# Shaping a minibinder against chorismate mutase

The target is chorismate mutase from the Terrabacteria group.

Target sequence: MSLEPLRNEIDKVDKELVKLLERRFELVKEIGDYKKLHNLPVLDLAREQQVLQKKKEQLSNKDLWPHFEKLFQHIMNISKELEK

Starting binder: GKKEIEKLKKVFEETYEAAKKVDDKSPASKLKMGKRVDAAVRLGQKVLSKKDAEEALDKAMAAYDGNIDLEFKARVLLALKQMIKVIEEVLAQ

A model of the two together, with the target as the first chain:
């Protein structure tokens, strides 16, 4: 068995991942605009923990959670940058 | 005034001590602390001038977001330390 079929499948998955992340960041920009209009705080630690808890509940393979948690922390940090 | 800012400092110091007890493996512990920090920040925005509140929040966010490789407890402690520093600077004026 060679690596090439597996790498091709990862490439397919990555294509969809790029599309989903792009859509997520578009929504984040809209949220940032809303927060500016309503003078809402950018620092919302309770919301961050709620988001992470929800992702943990949604994740089927719990062994992945430490890795998934770090990934989502990075996604949220980028989101804060896009919100300004 | 100065009296309210001293009360604010005490709230942040008490929050800092509570943060030392956070259990990074407990989502409930982290959520509770997040709510407490968020409330302390809102109080700071009411008590401090807009400029001082923005400085405190900017420094806290830089500390929290800039240490993403650390666990939640450590990041919160660093953020709270920055808020307390700004509050202390305001009191020293």
């Amino acid at each position: 068995m060679s690596l090439e079929p597996l790498r091709n499948e990862i490439d397919k998955v990555d294509k969809e991942l790029v599309k989903l992340l792009e859509r997520r960041f578009e929504l984040v920009k809209e949220i940032g605009d809303y927060k500016k209009l309503h003078n809402l705080p950018v620092l919302d630690l309770a919301r961050e923990q709620q988001v992470l808890q929800k992702k943990k509940e949604q994740l089927s393979n719990k062994d992945l959670w430490p890795h998934f948690e770090k990934l989502f922390q990075h996604i949220m940090n980028i989101s804060k940058e896009l919100e300004k | 005034g100065k009296k309210e800012i001293e009360k604010l400092k005490k709230v942040f110091e008490e929050t800092y001590e509570a943060a030392k007890k956070v259990d990074d493996k407990s989502p409930a512990s982290k959520l509770k602390m997040g709510k407490r920090v968020d409330a302390a920040v809102r109080l700071g925005q009411k008590v401090l001038s807009k400029k001082d509140a923005e400085e405190a929040l900017d420094k806290a966010m830089a500390a929290y977001d800039g240490n993403i490789d650390l666990e939640f407890k450590a990041r919160v402690l660093l953020a709270l330390k920055q808020m307390i520093k700004v509050i202390e600077e305001v009191l020293a004026q």

All structures and binding outcomes here come from computation, and none has been measured.

## Helices 2 and 4 beside the target's Q49

Problem: Is binding lost with P27Y?

Solution: No, it is predicted to improve. Proline in the binder's helix 2 touches only the target's Q53, while tyrosine also reaches Q49 and Q50. Its broad ring probably suits this stretch of glutamines. The variant becomes the current lead.

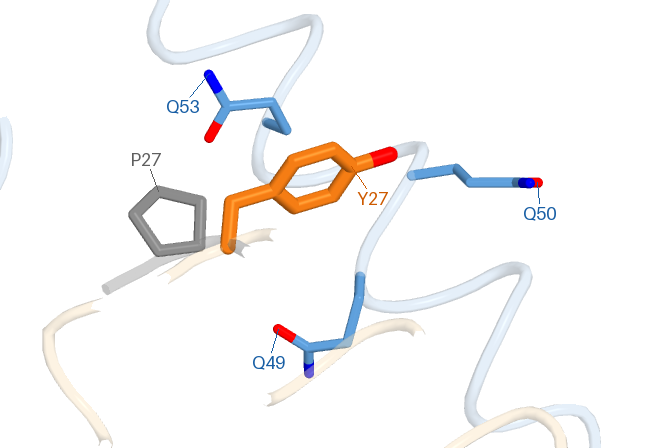
P27Y beside target Q49, Q50 and Q53, with the old side chain gray, the new one orange and target residues blue. Only one of the repeated predictions is pictured each time, with dashes for its possible hydrogen bonds; the discussion ignores those that don't recur across predictions.

Problem: Does the F72I variant bind better or worse than the current lead?

Solution: Much worse, by prediction, so F72 stays. Both side chains touch the target's Q49 from helix 4, but elsewhere binder Y27 loses target Q50 and binder M61 loses target V42. Branched isoleucine may support the interface less well than a flat ring.

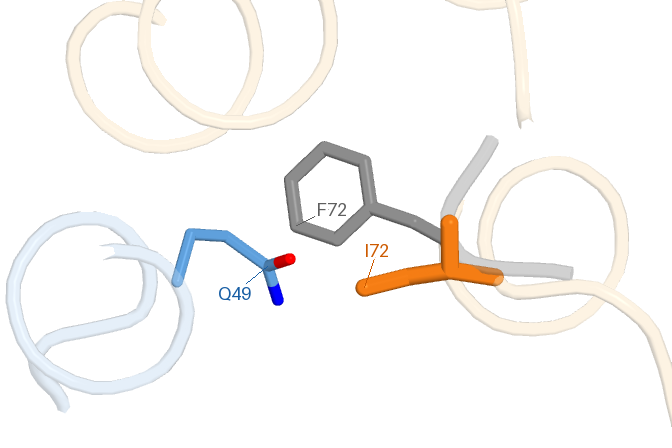
F72I beside target Q49.

Problem: Does the Y27L variant lose or gain affinity?

Solution: It loses predicted affinity and is set aside. Leucine keeps only Q53 of the three target glutamines, suggesting that greasiness cannot substitute for tyrosine's reach.

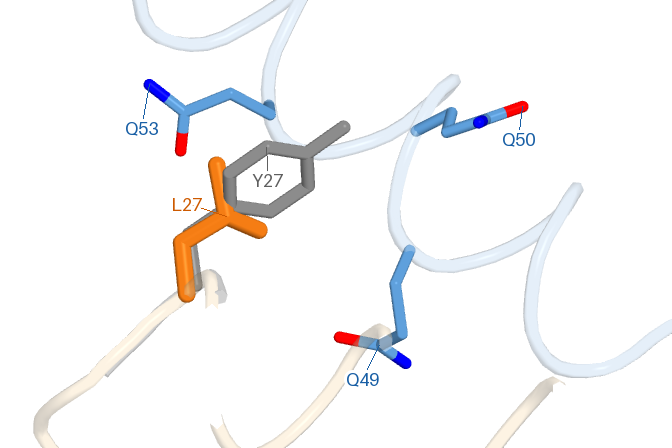
Y27L with target Q49, Q50 and Q53.

## Helix 3, the following loop and the glutamine patch

Problem: Is it true that D65Y leaves binding unaffected?

Solution: Yes, modelled binding is essentially unchanged, and D65 stays. This helix 3 aspartate forms a salt bridge with the target's K80 but sits near its like-charged E48. Tyrosine gives up the bridge, hydrogen-bonds to E48 and touches target L43. The gains and losses plausibly cancel.

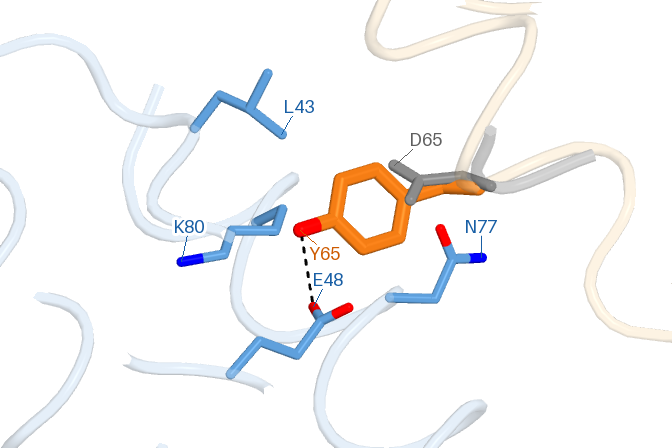
D65Y among target L43, E48, N77 and K80.

Problem: Is binding lost with I68Y?

Solution: Yes, predicted binding declines, so I68 remains. The loop isoleucine rests against the target's Q73 and H74, whereas tyrosine keeps only H74. Binder Y27 finds new partners, but the ring at 68 seems a poorer fit.

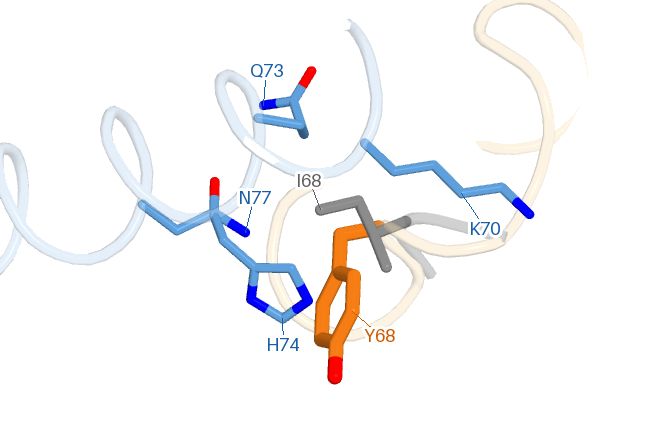
I68Y near target K70, Q73, H74 and N77.

Problem: Would Y27R bind better or worse than the current lead?

Solution: Far worse in the model, and tyrosine is retained. Arginine gains a hydrogen bond to the target's Q49 and a salt bridge with its E69, but loses Q50. Exposed polar pairs must compete with water, which may explain why they fail to make up for the ring.

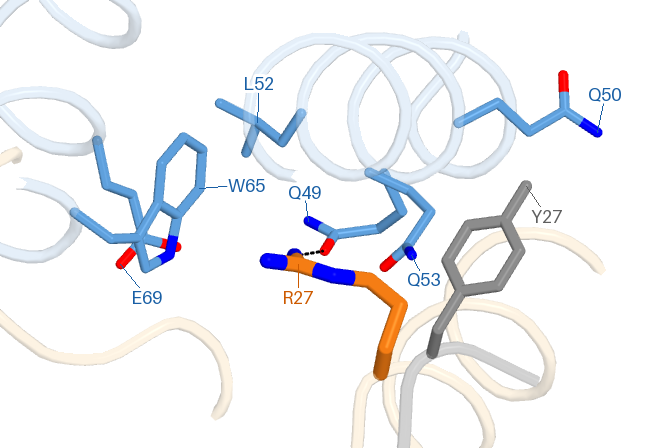
Y27R with target Q49, Q50, L52, Q53, W65 and E69.

Problem: Does D69Y lose or gain affinity?

Solution: Neither, as computed, so the current lead stands. The loop aspartate's salt bridge with the target's K70 gives way to a ring lying against that lysine. The charge pair appears replaceable.

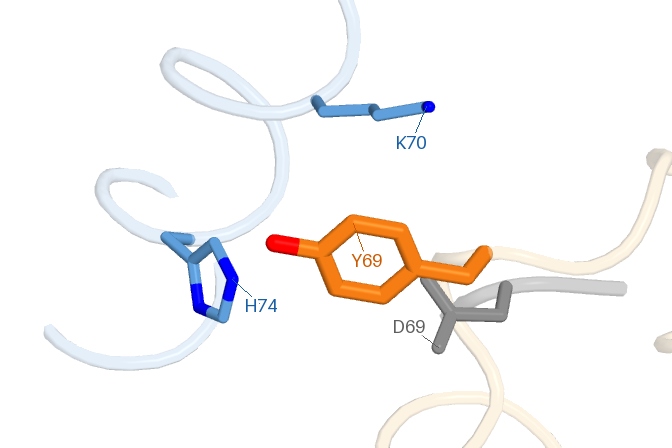
D69Y near target K70 and H74.

Problem: Is it true that Y64R makes no difference to binding?

Solution: No, predicted binding drops sharply, and Y64 stays. This helix 3 tyrosine touches the target's L45 and hydrogen-bonds to its E48. Arginine pairs with E48 but abandons L45 and puts positive charge near target K80, whose salt bridge with binder D65 disappears. Lost nonpolar contact and repulsion probably both contribute.

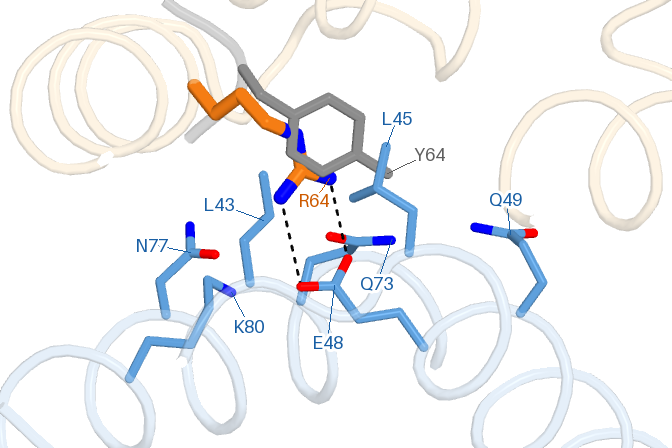
Y64R among target L43, L45, E48, Q49, Q73, N77 and K80.

Problem: Is binding lost with G34I+I68H+D69Q?

Solution: Yes, the predicted loss is large, and none of these is kept. In helix 2, I34 presses against the target's L45, A46 and Q49, where glycine only grazes the first two. Binder H68 hydrogen-bonds to target H74 but loses Q73, and binder Q69 has no lasting partner. Binder V37 also loses target L45, hinting at crowding, though no single replacement can be blamed.

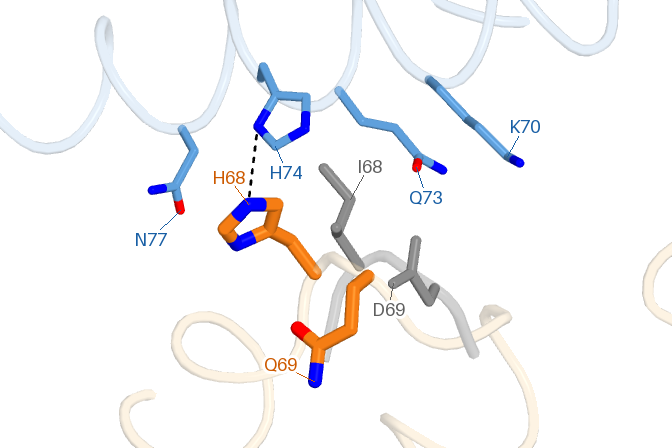
I68H+D69Q near target K70, Q73, H74 and N77.

Problem: Is F72L a better or worse binder than the current lead?

Solution: Worse, the prediction says, so F72 remains. Leucine only brushes the target's Q49, which phenylalanine contacts fully. Together with F72I, this suggests a preference for the aromatic ring.

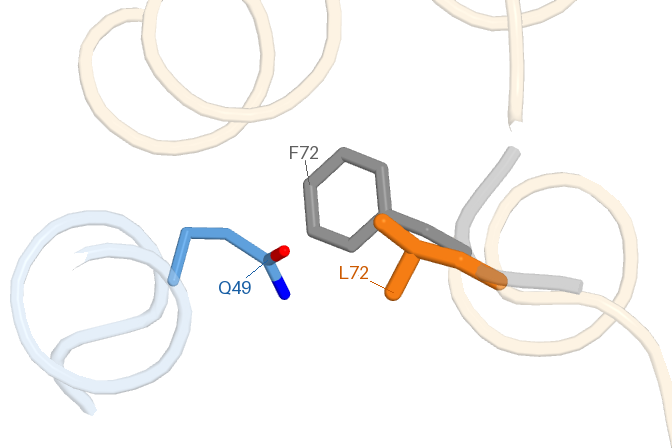
F72L beside target Q49.

## Around the target's P41 loop

Problem: Does Q45Y+M61I+E71P lose or gain affinity?

Solution: It gains predicted affinity and becomes the current lead. In helix 2, Y45 settles against the target's P41, which glutamine hardly reaches, and aromatic rings often pair well with proline. Binder I61 keeps methionine's contacts with target V42, L43 and K80, while loop position 71 has no steady partner before or after. Binder D58 also gains a salt bridge with target K84. The credit cannot be divided among the replacements.

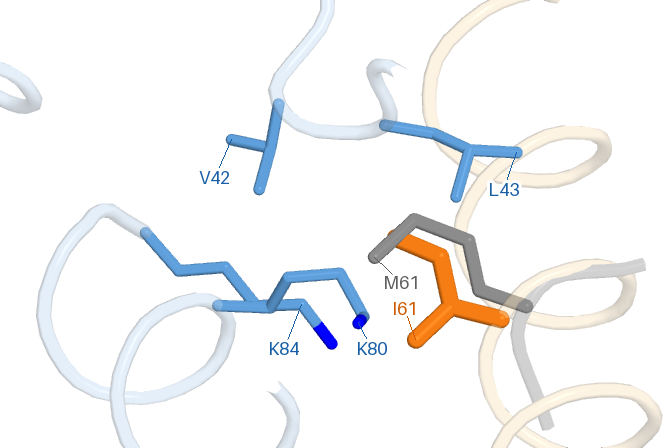
M61I with target V42, L43, K80 and K84.

Problem: Is it true that V41I leaves binding unaffected?

Solution: No, computed binding rises, and this variant is now the current lead. Valine and isoleucine both touch the target's P41 from helix 2. With no new partner to explain the gain, the extra carbon may simply make a snugger fit.

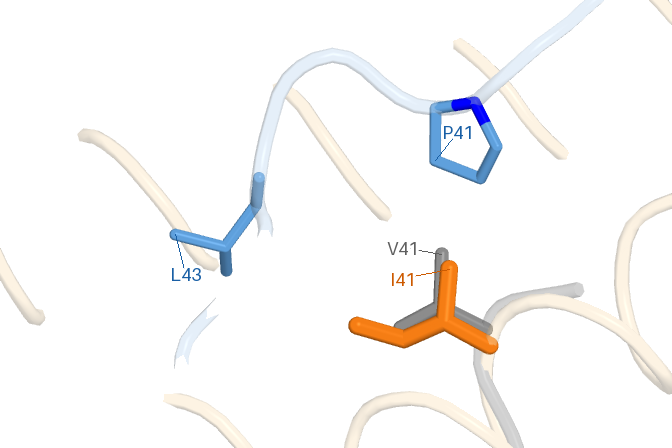
V41I near target P41 and L43.

Problem: Is binding lost with Y27L+Y45H+F72A?

Solution: Yes, modelled binding falls steeply, and the variant is discarded. Binder L27 loses the target's Q49 and Q50, and binder A72 also loses Q49, while binder H45 still touches target P41. The result fits the earlier losses at 27 and 72 but says little about histidine itself.

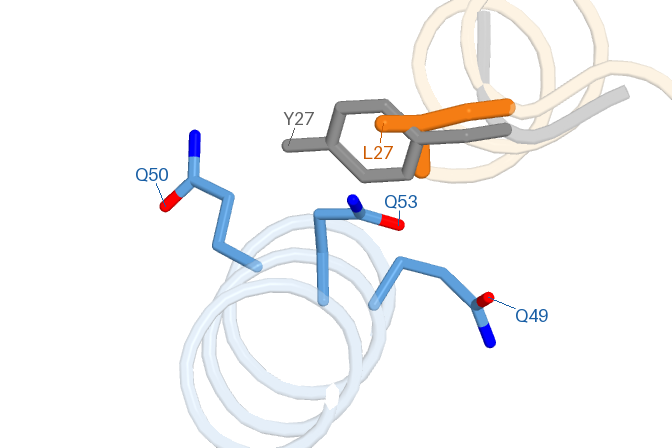
Y27L with target Q49, Q50 and Q53.

## Along helices 2 and 3

Problem: Does M33I bind better or worse than the current lead?

Solution: Neither, it is predicted to be about the same and is not adopted here. Neither side chain at this helix 2 position makes lasting contact with the target.

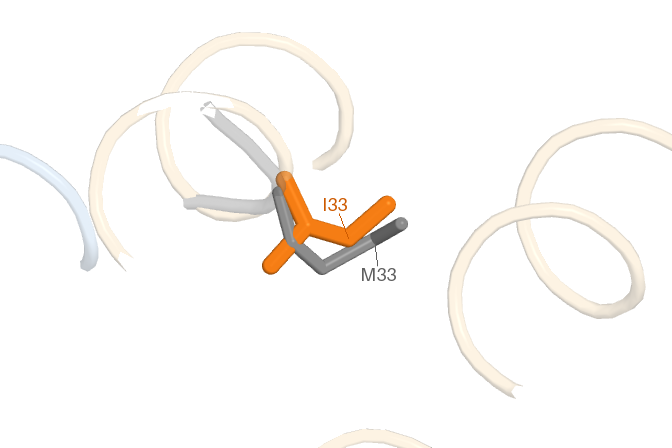
M33I, with no target residue close enough to draw.

Problem: Does K30R+G44A+Y45Q lose or gain affinity?

Solution: It loses a great deal of predicted affinity, so the current lead stands. Binder R30 keeps lysine's contact with the target's Q49, adding a hydrogen bond to it and a salt bridge with target E69. Binder A44, like glycine, has no steady partner. Binder Q45 still touches target P41, but binder D58 loses target K84. Removing the ring at 45 may matter, though these helix 2 changes are not separated.

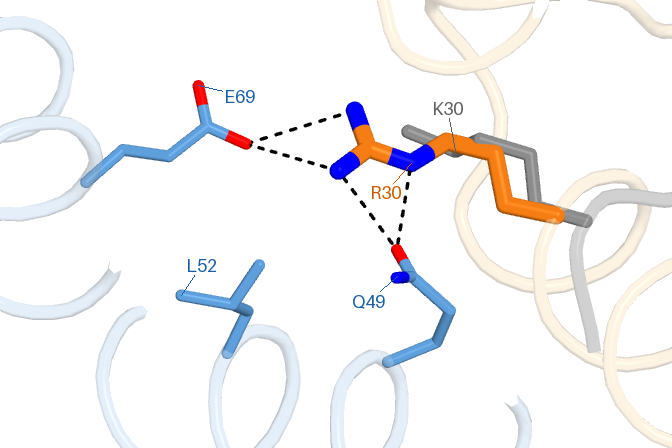
K30R near target Q49, L52 and E69.

Problem: Is it true that L31I+M33I+Y64L leaves binding unaffected?

Solution: No, binding is expected to rise, and all three are carried forward. Binder I31 trades the target's A46 for Q49 while keeping Q50, and binder L64 shifts from target L45 to L43. Binder Y27 gains contact with target L52 and hydrogen bonds to target W65 and E69. I33 still has no steady partner and is neutral alone, so the gain probably comes from position 31, 64 or both.

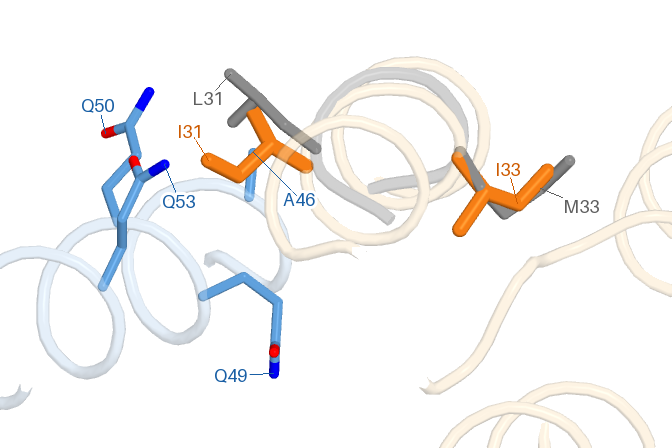
L31I+M33I with target A46, Q49, Q50 and Q53.

## What this target wants

That last variant is the best overall, with a confidently modelled interface and far better predicted binding than the start. It carries P27Y+L31I+M33I+V41I+Q45Y+M61I+Y64L+E71P.

Final binder: GKKEIEKLKKVFEETYEAAKKVDDKSYASKIKIGKRVDAAIRLGYKVLSKKDAEEALDKAIAALDGNIDLPFKARVLLALKQMIKVIEEVLAQ

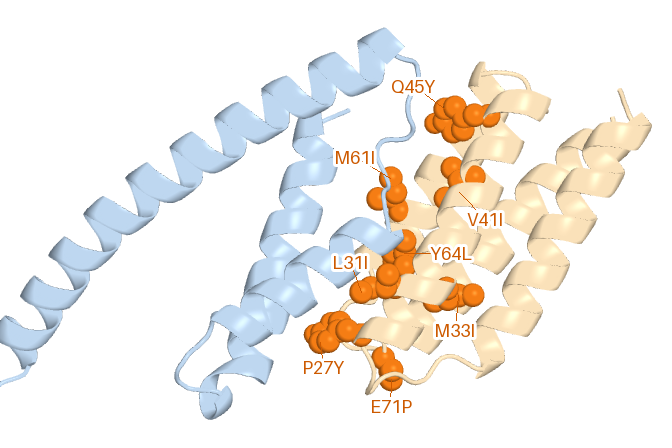
The final complex, with the target pale blue, the binder pale orange and side chains that differ from the start as orange spheres.

The predictions favor aromatic rings around the target's Q49: tyrosine at binder position 27 and phenylalanine at 72. Along the target's stretch from P41 to L45, they favor nonpolar surface, most clearly isoleucine at binder position 41. Binder I31, Y45, I61 and L64 belong to improved designs, though each arrives with other replacements. Binder I68 suits the target's Q73 and H74 better than tyrosine does.

Polar contacts complete the modelled interface. Binder D38 hydrogen-bonds to the backbone of target L45 and A46, and binder D58 and D65 pair with target K84 and K80. D38 and D58 go untested, while binder positions 65 and 69 tolerate tyrosine.

The predictions argue against aliphatic replacements for the rings at 27 and 72, and against arginine at 27 or 64, where a new salt bridge comes with much weaker computed binding.